Nanobody substitutions against a MarR-type protein

The target was a helix-turn-helix MarR-type domain-containing protein from Methanobacteriaceae. Its site was a mostly helical surface that mixed amide and charged side chains with methionines and tyrosines.

Target sequence: MPFEDIPTAPFISIIYREHAKYINENVKQEELSFGLHPLLIIIYRNDGISQEQLAEALHLNESTITRNLKKLEDKGLIEKIKDKRKKIIKVTPKGGNIAQKVMNYDAMWDEKIKENLTDEEYDNFLKILRKISEDLI

Starting nanobody: QVQLVESGGGLVQPGGRLRLSCAASGFTFRDFGMQWYRQSPGTERELVAAIYARNDSIDYGDSVKGRFTISRDNAKTTVYLEMNSLKPEDTATYYCSAFDGNRKYWGRGTQVTVSS

Predicted starting complex, target first:
């Protein structure tokens, strides 16, 4: 009974660490350091996003976004293009290939989680996660 | 109502060849990435090959590189897996999958058995 009556935080920590291990094992093989793949995925899903929109979407300040974008740019995964007073961000062909691979790993992680749940349990889990996350940001 | 139907599995001797097919319906075929996965009893599904949607780039699992070839025919809405130089460790149920960037859809699988 090691998990009986434990609050939410330890379980969230376990899930986060196990997901990070899974992605890190797969994403490291693609030469993308852990922590940069969420940024790459958002850019891939929103080709042409501005740096300001990206900072807002990730709840990060612009200096952090600038630093991480430079890392992605140095790896040849994105391009910065000046459009009037804004920098817009586009994924390169190499960046798009890696993004699609990472997204497939995330989908397989979700399949792994679903394997021990009913469809209803999984749907409720997602609904609750989204509700809590939206309230916190 | 995405439907994926695999065929072409069977029993083959080591060093042999097989061609798997996956007929797809219920979606705009060219907009989805297509993949082959495999699973042996007691193991997790593993990626065998992927052909991605937007730029048709291709990826292979390390154990099948150089031996397997994935391809797609958009007119026939079919994805193929050419398997050459088959080994006993390739024995598995092979699953076709389609991925739109958010959801994965699965076929029922086709059995491949490599044995003398």

Each chain was numbered sequentially, without an antibody scheme. All structures and effects on binding were computed, not measured.

The first candidate was Asn102→Tyr/Lys104→Leu, in CDR3. Asn102 had hydrogen-bonded to target Arg45, while Lys104 had hydrogen-bonded to target Asn104 and lain against Ala107 and Met108. The pair ranked higher and became the working design. Tyr102 kept the bond and added packing against the arginine; Leu104 retained only the nonpolar contacts. Broader packing or a better match to the hydrophobic patch may have helped, but neither substitution was tried alone.

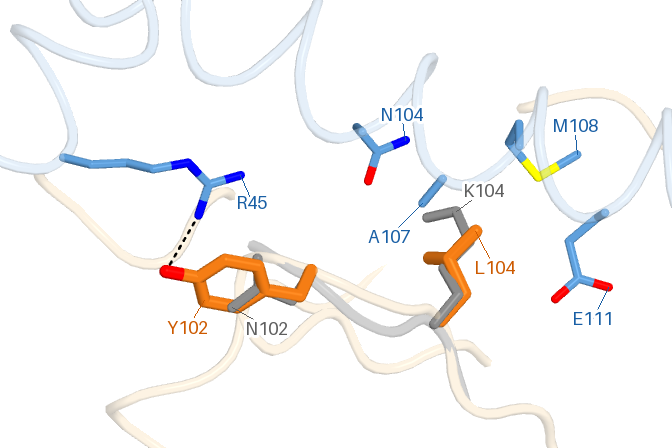
Asn102→Tyr/Lys104→Leu, with old side chains gray, new ones orange, and target Arg45, Asn104, Ala107 and Met108 blue. In every panel, a dashed line is a polar contact in that particular model; the text counts only contacts that most of the models share.

Asp59→Trp, in CDR2, replaced an aspartate that packed and formed a salt bridge with target Lys101. It ranked far lower. Tryptophan still touched the lysine but could not pair with its charge, a likely cost. The binder also lost Glu44's salt bridge to target Lys112 and Arg54's backbone hydrogen bond to target Gln100.

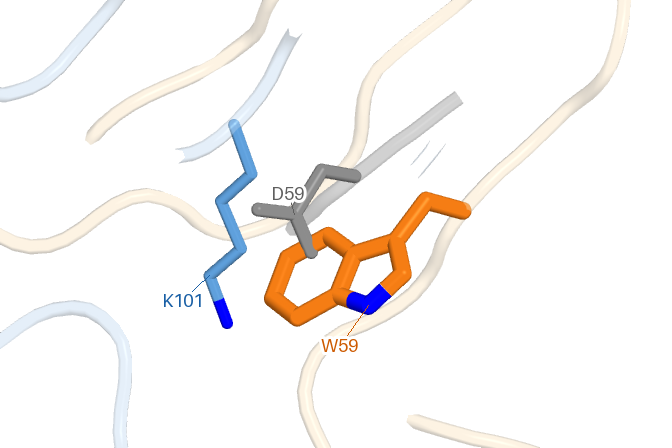
Asp59→Trp beside target Lys101.

Gln35→Asn shortened a CDR1 side chain that hydrogen-bonded to target Asn104. This candidate ranked higher and was carried forward. The bond survived, and in the framework binder Arg45 reached target Met108 while Tyr37 lost its bond to target Asn104. The shorter amide perhaps let the surfaces settle together better.

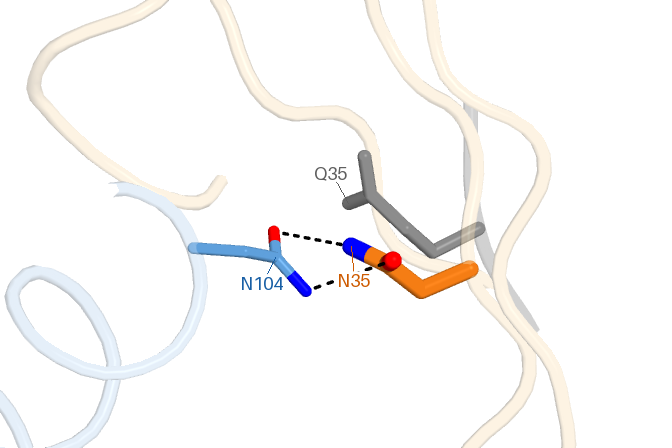
Gln35→Asn beside target Asn104.

Asn35→Leu then exchanged that hydrogen-bonding amide for a nonpolar group of similar size. The ranking fell. Leucine only grazed target Asn104, and although binder Tyr37 regained its bond there, the result suggested that position 35 needed to be polar.

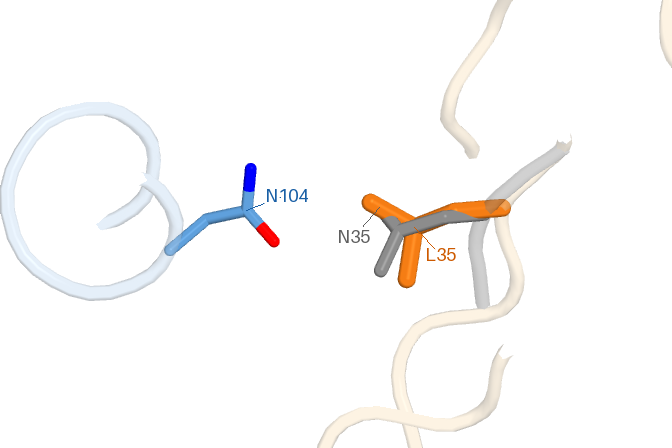
Asn35→Leu beside target Asn104.

Tyr52→Ser removed a CDR2 ring that rested on target Gln100, Lys101 and Asn104. It ranked far below the working design. Serine scarcely reached Gln100, probably leaving bare the surface that the ring had covered.

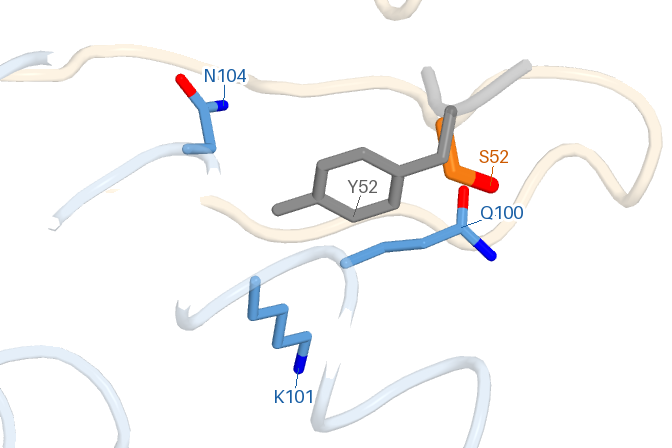
Tyr52→Ser with target Gln100, Lys101 and Asn104.

Tyr52→Thr replaced the same ring with a small, branched side chain, and ranked lower. Threonine packed against target Gln100, to which the backbone of binder Ala53 now bonded, but missed Lys101 and Asn104. That partial coverage may explain why it cost less than serine.

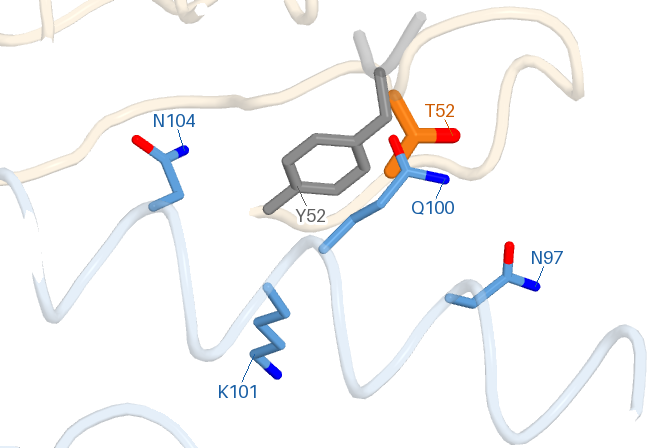
Tyr52→Thr with target Asn97, Gln100, Lys101 and Asn104.

Tyr52→Ile/Asp59→Arg changed the ring and the aspartate together, both then touching target Lys101. This candidate ranked far lower. Its binding position could not be predicted reliably, so no new contacts could be read. Losing the ring and placing a positive charge near lysine were plausible but inseparable causes.

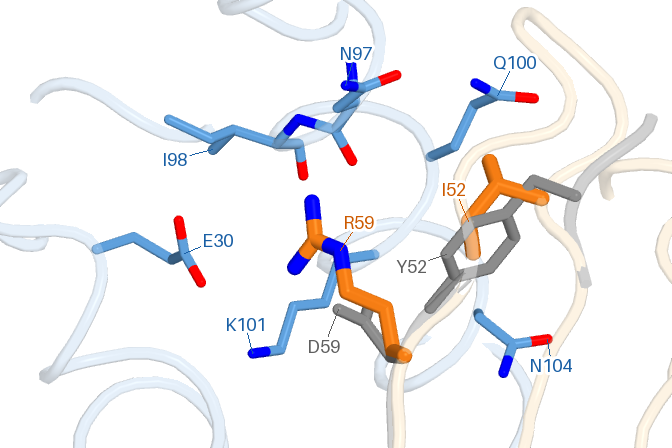
Tyr52→Ile/Asp59→Arg laid onto the earlier design's pose, near target Asn97, Gln100, Lys101 and Asn104.

Ala50→Leu enlarged a CDR2 residue that lightly brushed target Asn104. A lower ranking followed. Leucine made no better contact, and despite gains nearby, binder Arg45, Tyr52 and Asp59 lost their packing on target Met108, Asn104 and Lys101, respectively. The bulk seemed to displace its neighbours.

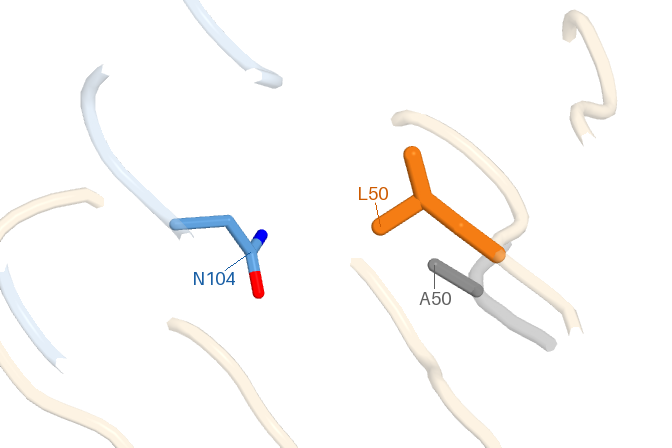
Ala50→Leu beside target Asn104.

In CDR3, Phe99→Thr replaced a ring seated against target Met103, Asn104 and Ala107. It ranked lower. Threonine made only glancing contact, apparently too small for this largely nonpolar patch. Binder Arg45 also left target Met108, and Tyr102 lost its hydrogen bond to target Arg45.

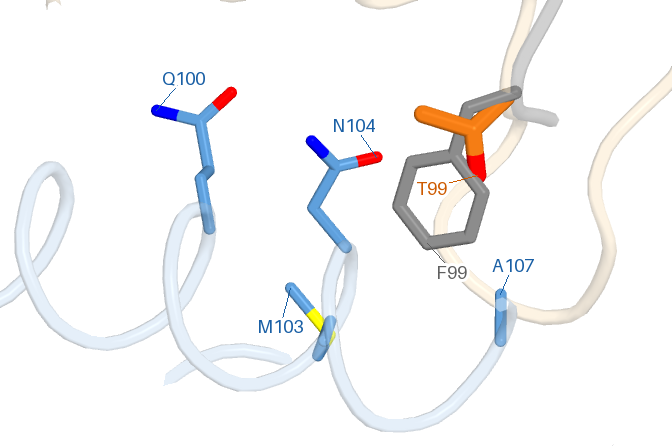
Phe99→Thr with target Gln100, Met103, Asn104 and Ala107.

Asn55→Tyr altered a CDR2 residue that hydrogen-bonded to target Asn97. Ranking higher, it became the working design. The ring gave up that bond and lay on target Pro93 and Gly96, while binder Ala53 gained a backbone bond to target Gln100. Proline and glycine probably offered a shallow surface suited to a flat ring.

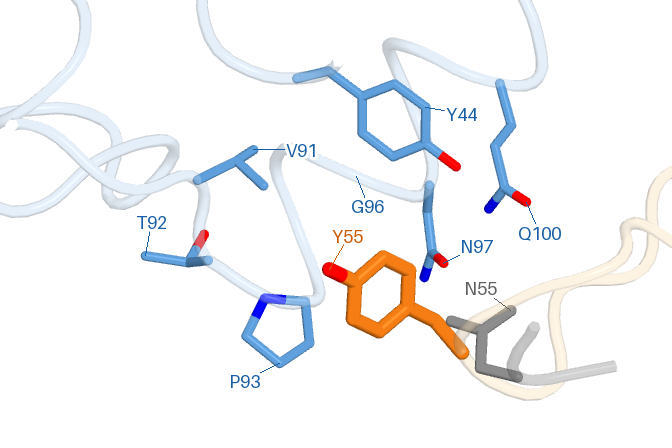
Asn55→Tyr with target Pro93, Gly96, Asn97 and Gln100.

Tyr55→Ser took that ring off target Pro93 and Gly96, and the candidate ranked lower. Serine restored a bond to target Asn97, but binder Arg54 lost its hold on target Tyr44 and Gln100. Both small polar residues thus trailed tyrosine, suggesting that packing mattered more here than that bond.

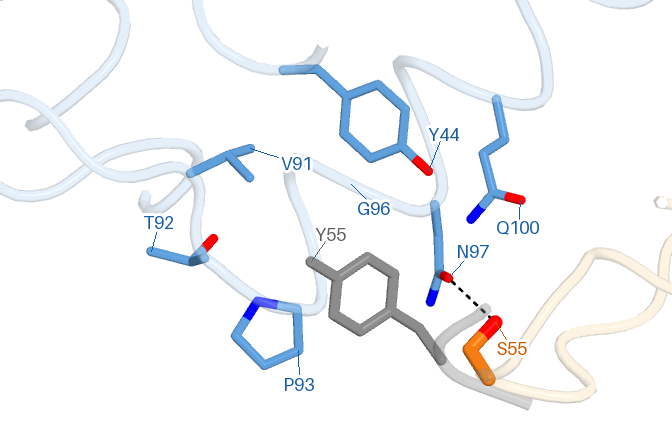
Tyr55→Ser with target Tyr44, Pro93, Gly96 and Asn97.

Next door, Arg54→Lys changed a residue that leaned on target Tyr44 and bonded through its backbone to Gln100. The ranking was essentially unchanged, and arginine stayed. Lysine preserved both interactions, so the guanidinium group appeared dispensable.

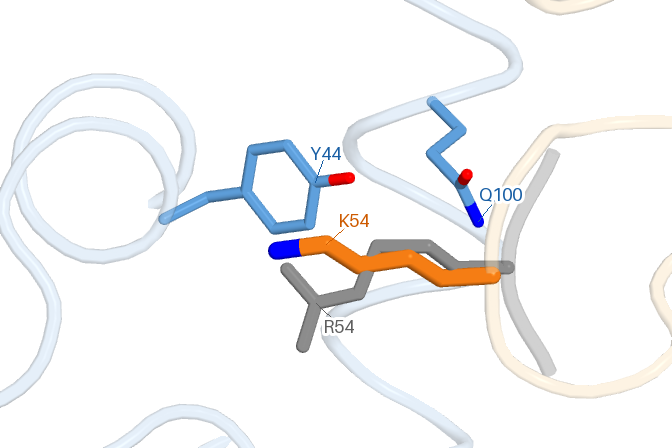
Arg54→Lys with target Tyr44 and Gln100.

Ser57→Gly removed the side chain of a CDR2 residue that touched and hydrogen-bonded to target Asn97. It ranked higher and was kept. Glycine bonded to Asn97 through its backbone, as did binder Tyr55, which now also reached target Val91. A salt bridge from binder Asp62 to target Lys28 disappeared. Glycine's flexibility may have let the loop fit more closely.

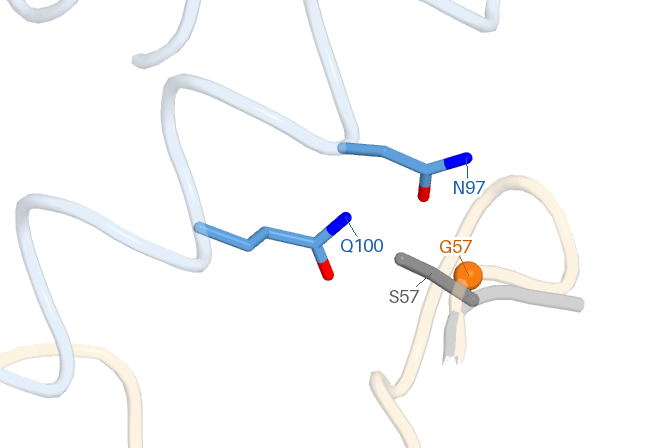
Ser57→Gly with target Asn97 and Gln100.

Tyr102→Thr replaced the CDR3 ring that packed against and hydrogen-bonded to target Arg45. It ranked about level and was not adopted. Threonine only skimmed target Arg45 and Ala107, so the contacts did not explain the tie.

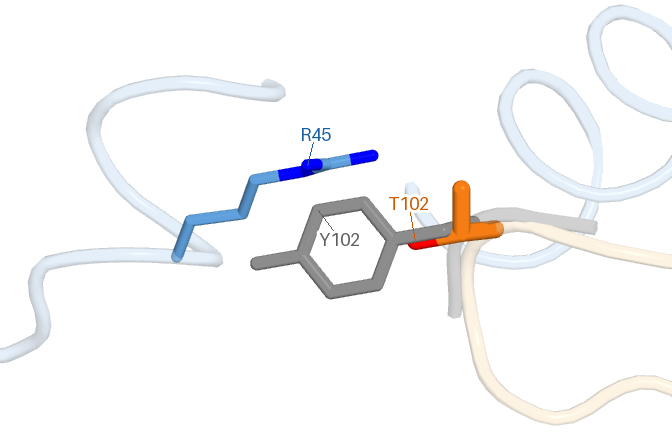
Tyr102→Thr beside target Arg45.

Gly101→Trp added a large ring where the CDR3 backbone hydrogen-bonded to target Arg45. This candidate ranked lower. Tryptophan packed against target Ile41, Arg45 and Met103, but the backbone bond vanished, binder Arg54 lost target Tyr44 and Gln100, and Tyr55 left target Val91. Accommodating the ring probably shifted the binder at CDR2's expense.

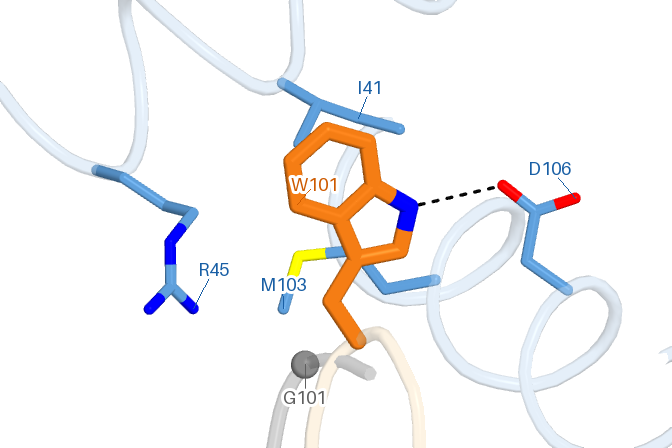
Gly101→Trp, with the old binder laid onto the new pose, near target Ile41, Arg45, Met103 and Asp106.

The best design overall carried Gln35→Asn/Asn55→Tyr/Ser57→Gly/Asn102→Tyr/Lys104→Leu. It ranked far higher than the start, and its interface was predicted with confidence.

Final sequence: QVQLVESGGGLVQPGGRLRLSCAASGFTFRDFGMNWYRQSPGTERELVAAIYARYDGIDYGDSVKGRFTISRDNAKTTVYLEMNSLKPEDTATYYCSAFDGYRLYWGRGTQVTVSS

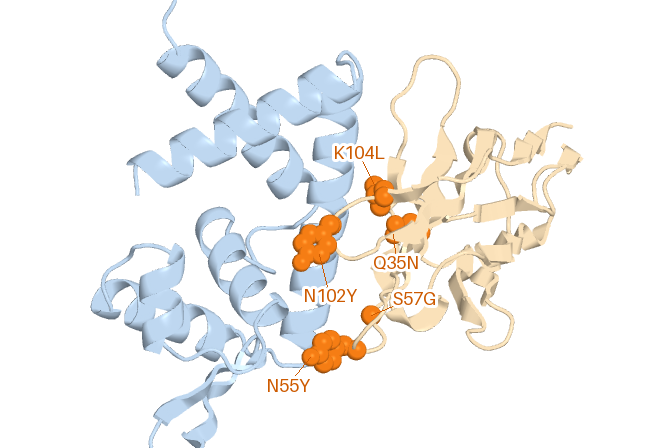
The whole final complex, with the target pale blue, the binder pale orange and the substituted side chains as orange spheres.

The predictions favored aromatic rings at binder positions 52, 55 and 99, covering the target's helical face from Pro93 to Ala107. Around them, they preferred a short amide at 35 for target Asn104, aspartate at 59 for target Lys101, and glycines at 57 and 101, where the backbone made the bonds. Leucine at 104 joined framework residues on target Met108, though its own contribution was never isolated. Position 54 tolerated lysine, and 102 threonine. The changes to avoid, by these predictions, were shrinking the rings at 52, 55 or 99, removing the polar partners at 35 or 59, and adding bulk at 50 or 101, where new contacts came at the cost of existing ones.